User: The target is a DUF1569 domain-containing protein from a Flavobacteriales bacterium: MRTLLQPSDYEYVLTRLNALKGSQTRLWGTMTVGQMLQHCRRQVEMALGEIPTKPMFPRPIQWLSKITFGYYIPWSKNLVTAPEMVAKDDVAFDAEHEQLISIISKFMESDEFHPHPIFGHLTKEDWGLIIYKHLDHHLRQFGT

The starting design is a 64-residue minibinder: DAIVEFLDSLDEDGRRAVVRALGRLFLKLFEKYYHRRKKKGDLDDETEAILYAFEEALKEGLSN

Where do they meet?

Model: The binder's three helices cover a largely hydrophobic site. Helix 1 meets target Trp63, Tyr71 and Tyr72. Helix 2 runs along target Phe57, Ile61, Leu64, Tyr72 and Ile73, while helix 3 reaches residues including Met56, Phe69, Ser76 and Ile118. Structures and outcomes alike are computed, so each verdict rests on prediction rather than experiment. Each variant is compared with the working design, which begins as the starting sequence and is replaced only by an improvement.

User: What does the binder mutation Leu25Met do?

Model: It is predicted to be harmless, with no gain. Methionine rests against target Leu64 from helix 2, as leucine does, so either hydrophobic side chain seems adequate.

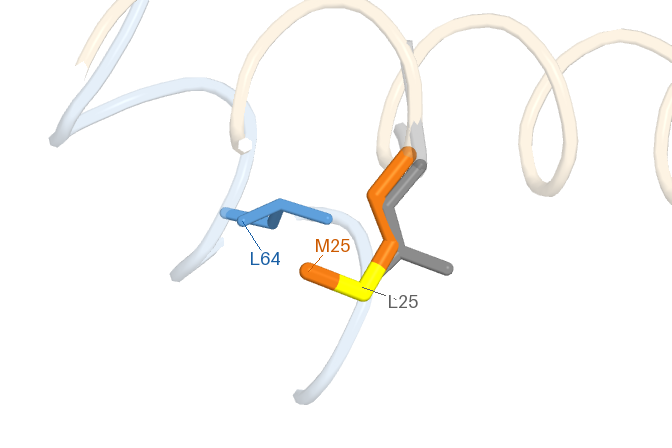
Leu25Met beside target Leu64, with the old side chain gray, the new one orange and the target blue. Throughout, dashed lines are the polar contacts of just the one model drawn; the discussion ignores those that don't recur across predictions.

User: What about a charge on that helix, with Leu29Glu?

Model: Expected affinity stays about the same. Glutamate keeps leucine's contact with target Ile61, perhaps through its methylene groups, although binder Leu22 loses touch with target Leu64.

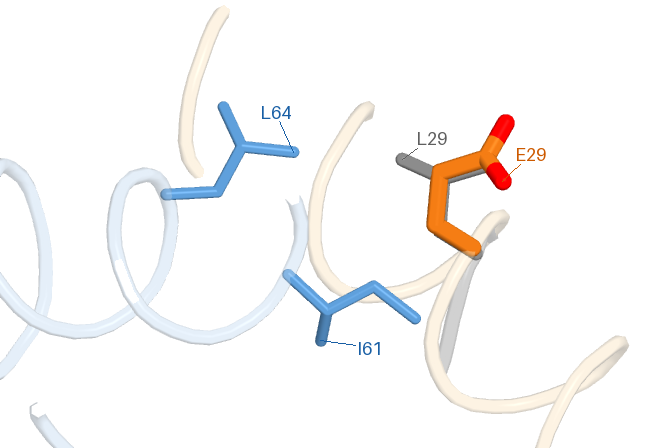
Leu29Glu with target Ile61 and Leu64.

User: How does Phe26Ala fare?

Model: The modelled interface holds level. Phenylalanine, on helix 2, touches target Ile61, Leu64 and Ser65, whereas alanine reaches only Leu64. Binder Phe54 gains contact with target Phe57, which may compensate, or the ring at 26 may contribute less than its contacts suggest.

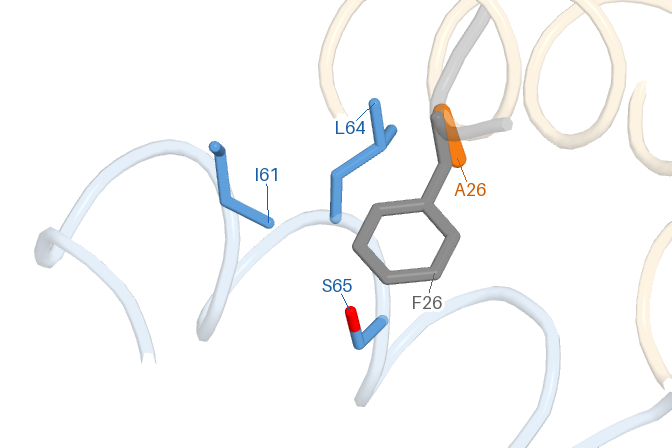
Phe26Ala with target Ile61, Leu64 and Ser65.

User: And Glu60Gly, on helix 3?

Model: It is predicted to be neutral. Glutamate lies against target Ser76 and hydrogen-bonds to it. Glycine has no side chain to do that, but the variant's placement is too uncertain to say what happens instead.

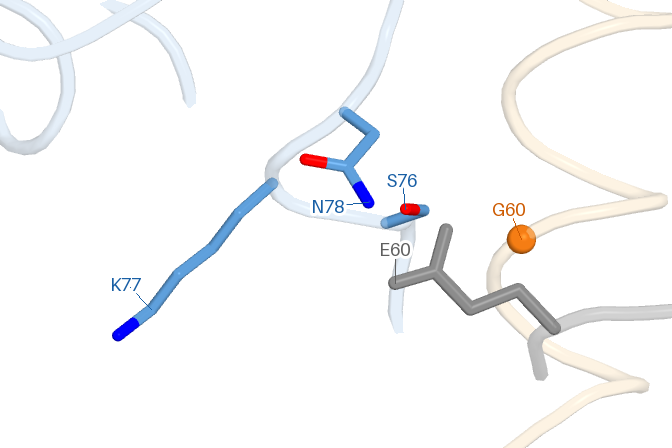
Glu60Gly with target Ser76, Lys77 and Asn78.

User: What happens with Asn64Asp?

Model: No real change in affinity is expected. This is the binder's last residue, in a loop, and neither the amide nor the acid makes a lasting contact with the target.

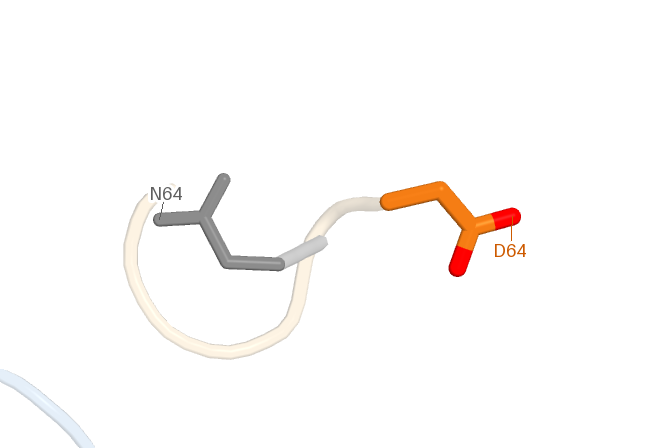
Asn64Asp, with the old binder overlaid on the new pose and no target residue near enough to draw.

User: How about Leu29Phe?

Model: This mutation is predicted to be harmless but no help, so the starting sequence remains the working design. Leucine touches target Ile61; whether the larger ring does too is unclear, because the variant cannot be positioned reliably.

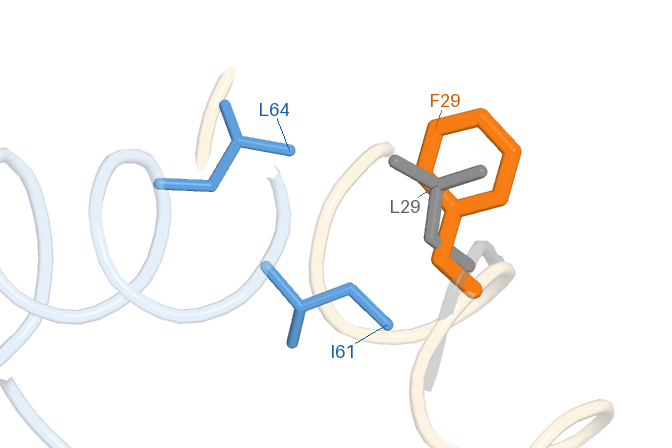
Leu29Phe with target Ile61 and Leu64.

User: What does Phe26Leu do?

Model: It is expected to enhance affinity greatly, and it enters the working design. Leucine keeps the ring's contacts with target Ile61, Leu64 and Ser65. On helix 3, binder Ile50 now reaches target Met56, and binder Phe54 reaches target Phe57.

Alanine at 26 also allows that Phe54 contact, but gives up local packing. A plausible reading is that leucine is small enough to let the binder settle, yet large enough to fill its own patch.

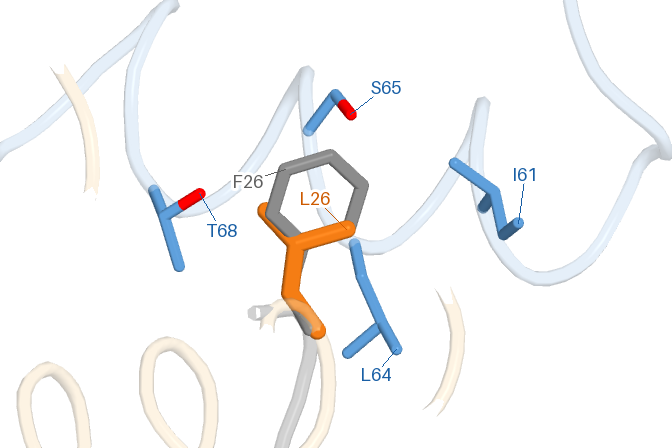
Phe26Leu with target Ile61, Leu64, Ser65 and Thr68.

User: On that background, what about Leu51Arg?

Model: The modelled interface deteriorates sharply, so leucine stays. From helix 3, it lies against target Met56 and Phe57. Arginine finds no stable contact, and binder Phe54 also loses target Phe57. A long, charged side chain probably suits this nonpolar patch poorly.

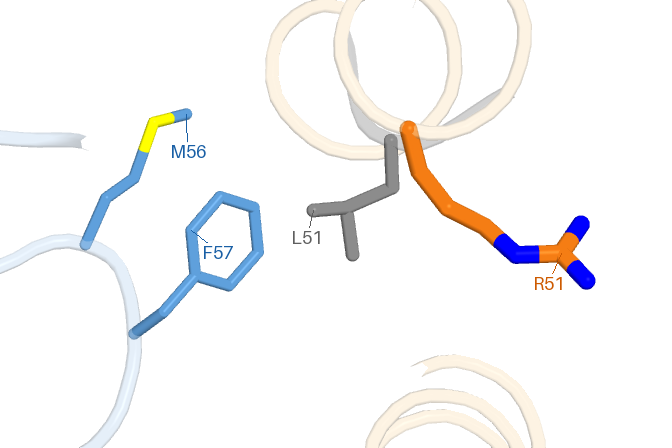
Leu51Arg with target Met56 and Phe57.

User: And Leu7Asp, on helix 1?

Model: This variant is expected to be a weaker binder and is dropped. Leucine sits against target Tyr72, which aspartate only grazes. The hydrogen bonds from binder Asp8 to target Tyr72 and from binder Glu60 to target Ser76 disappear, as does binder Val19's contact with target Ile73. Hydrophobic cover for the tyrosine may help hold these other interactions in place.

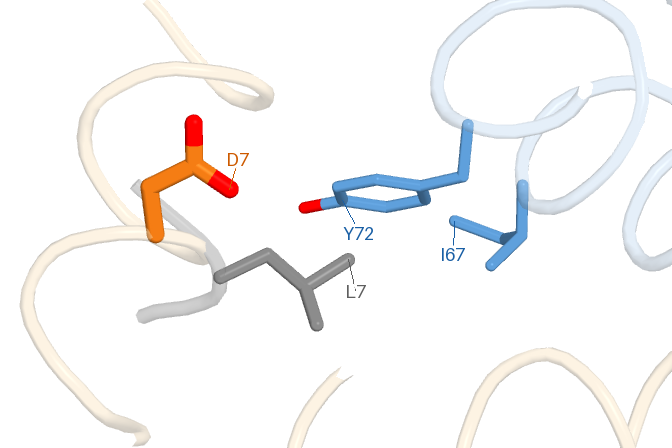
Leu7Asp with target Ile67 and Tyr72.

User: What comes of Leu62Gln?

Model: It is predicted to be very harmful and is not kept. Leucine, late in helix 3, only brushes target Ile73, and glutamine has no consistent partner, but the binder shifts. Its Ile3, Val4 and Leu22 lose target Ile67, Tyr71 and Leu64, respectively, while its Val19 and Leu26 gain target Thr68, and Leu26 also gains Phe69.

The faint direct contact hardly explains so large an effect. Leucine may instead support the arrangement of the binder's own helices.

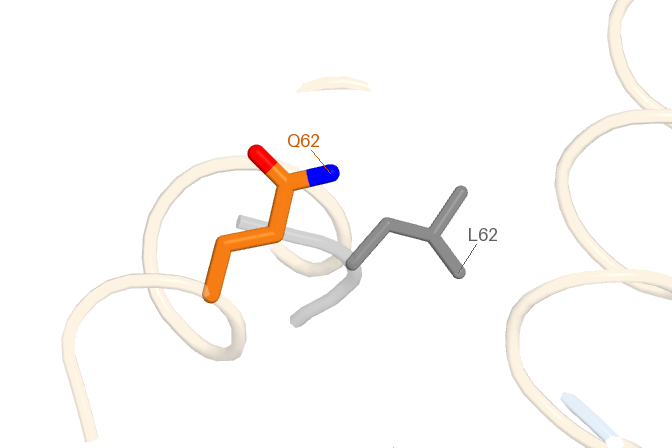
Leu62Gln, with the old binder overlaid on the new pose and no target residue within drawing range.

User: How does Val4Thr compare?

Model: Predicted affinity is essentially unchanged. Valine, on helix 1, touches target Tyr71 and makes a backbone hydrogen bond to target Tyr72. Threonine, similar in shape but more polar, retains only the Tyr71 contact, which apparently suffices.

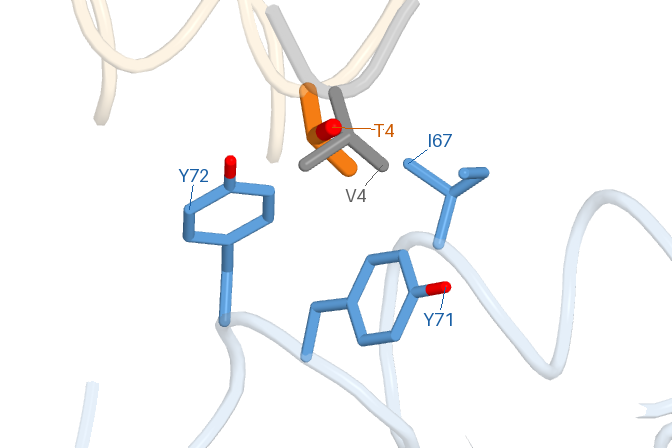
Val4Thr with target Ile67, Tyr71 and Tyr72.

User: What about Leu58Ile?

Model: The modelled interface neither improves nor deteriorates. Both isomers meet target Phe69 from helix 3. Binder Leu26 trades target Ser65 for Phe69, while binder Leu29 and Ile50 lose target Ile61 and Met56, respectively. Contacts can evidently rearrange with little net effect.

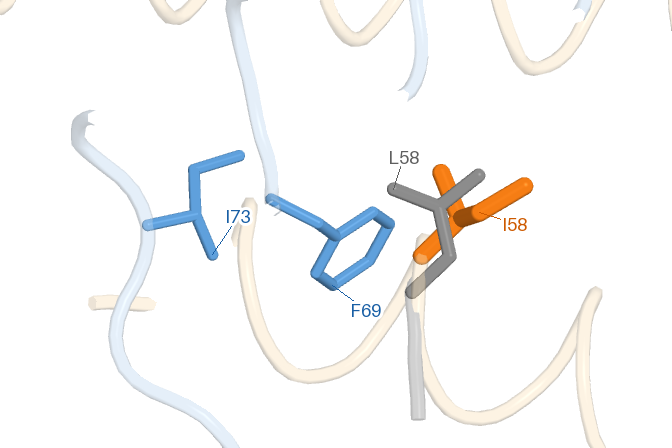
Leu58Ile with target Phe69 and Ile73.

User: And next door, Ala57Arg?

Model: It is predicted to make little difference. Alanine nestles against target Phe69 and Leu79, whereas arginine only skims Phe69 and Val80. Target Phe69 gains binder Leu26 but loses binder Phe54, and binder Ile50 leaves target Met56. The extra length brings no firm packing, possibly because it ends in a charge.

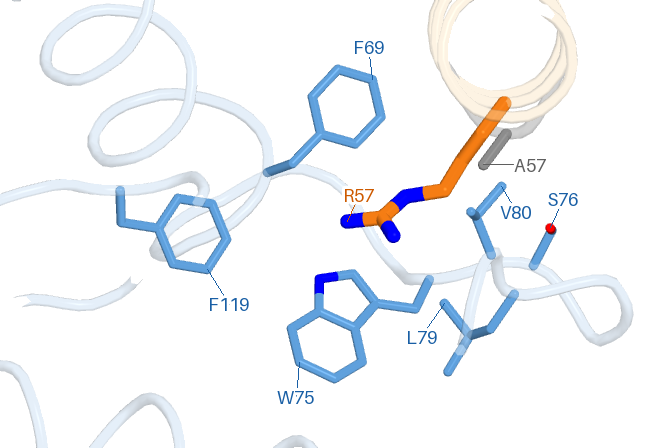
Ala57Arg with target residues including Phe69, Leu79 and Val80.

User: What does Glu46Asp do?

Model: The variant is expected to bind about as well. Neither acid at this helix 3 position engages the target steadily, which probably explains why shortening it matters little.

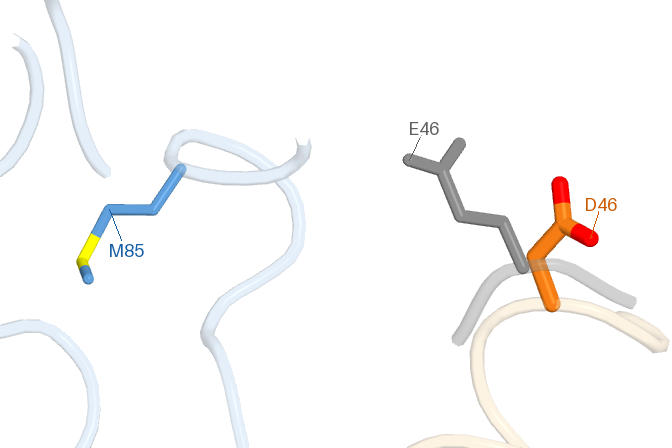
Glu46Asp with target Met85.

User: How about Leu29Thr?

Model: It is predicted to be harmless, leaving Phe26Leu the working design's only mutation. Threonine touches target Ile61 as leucine does. Target Phe69 exchanges binder Phe54 and Ala57 for Leu26, and binder Ile50 loses target Met56. With glutamate and phenylalanine also tolerated, position 29 seems undemanding.

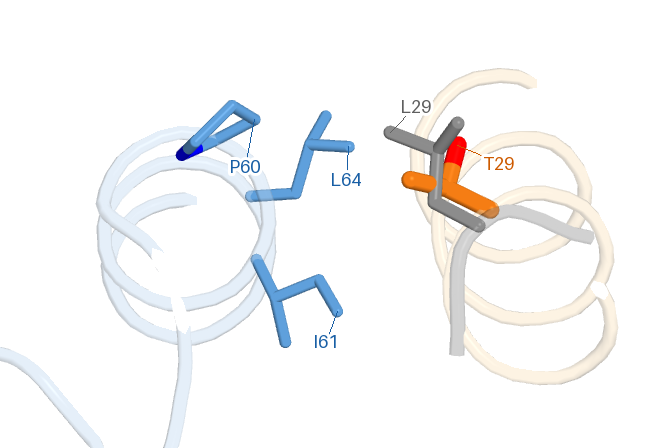
Leu29Thr with target Pro60, Ile61 and Leu64.

User: What happens with Ala57Met?

Model: The modelled interface improves, and the mutation joins Phe26Leu in the working design. Where alanine meets target Phe69 and Leu79, methionine lies against Leu79 and Val80. Binder Leu26 takes over from binder Phe54 on target Phe69, and binder Leu29 loses target Ile61.

The Leu26 contact also appears in neutral variants, so it is unlikely to explain the gain alone. Since arginine brings no benefit at 57, the likelier cause is length combined with nonpolar character.

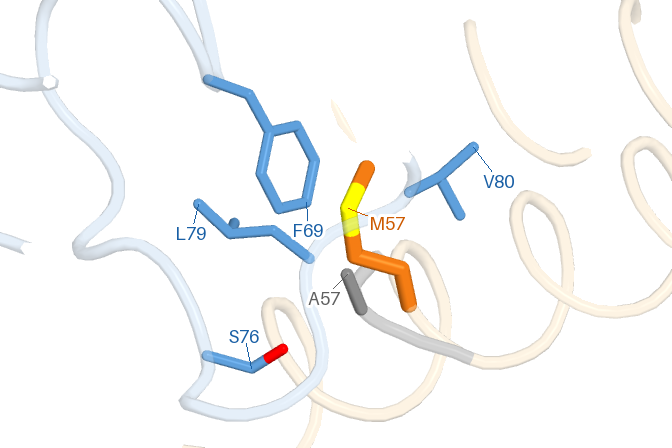
Ala57Met with target Phe69, Ser76, Leu79 and Val80.

User: And Val4Ile?

Model: It is predicted to be helpful and is carried forward. Isoleucine preserves valine's contact with target Tyr71 and its backbone hydrogen bond to Tyr72, and adds packing against target Ile67 and Tyr72. Its extra carbon seems to fill space that valine and threonine leave open.

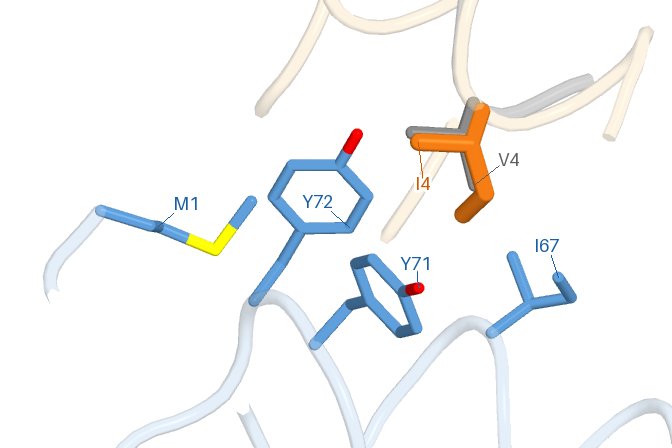
Val4Ile with target Met1, Ile67, Tyr71 and Tyr72.

User: Which design comes out best overall?

Model: Val4Ile/Phe26Leu/Ala57Met is expected to be a much stronger binder than the starting design, and its interface is modelled with confidence.

Its sequence is: DAIIEFLDSLDEDGRRAVVRALGRLLLKLFEKYYHRRKKKGDLDDETEAILYAFEEMLKEGLSN

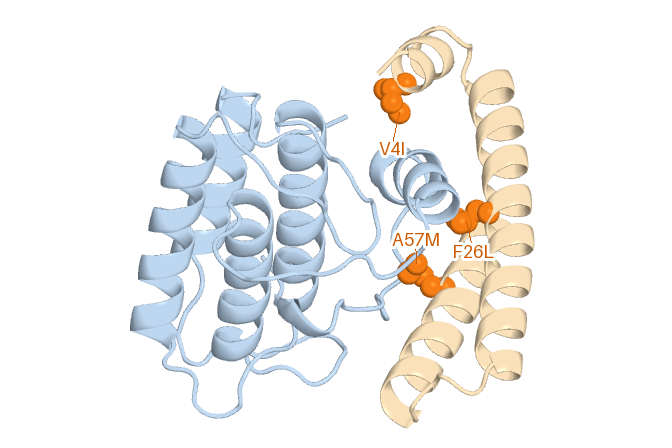
The whole final complex, with the target pale blue, the binder pale orange and the Val4Ile/Phe26Leu/Ala57Met side chains as orange spheres.

User: What does this target want from a binder?

Model: The predictions favor well-sized hydrophobic side chains on all three helices. On helix 1, that means isoleucine at 4 and leucine at 7, around target Ile67, Tyr71 and Tyr72. On helix 2, leucine at 26 suits target Ile61, Leu64 and Ser65 better than phenylalanine or alanine. On helix 3, they favor leucine at 51 against target Phe57, and a long, nonpolar methionine at 57 against target Leu79 and Val80.

Binder Phe30, Tyr33 and Phe54 add aromatic packing around target Phe57. Binder Asp1 forms a salt bridge with target Lys66, while binder Asp8 and Tyr33 hydrogen-bond to target Tyr72 and the Met56 backbone, respectively. No variant tests these positions directly.

Binder positions 25, 29, 46, 58, 60 and 64 tolerate the substitutions tried. The predictions argue against aspartate at 7, arginine at 51 and glutamine at 62, which suggests keeping all three hydrophobic, even though 62 scarcely meets the target.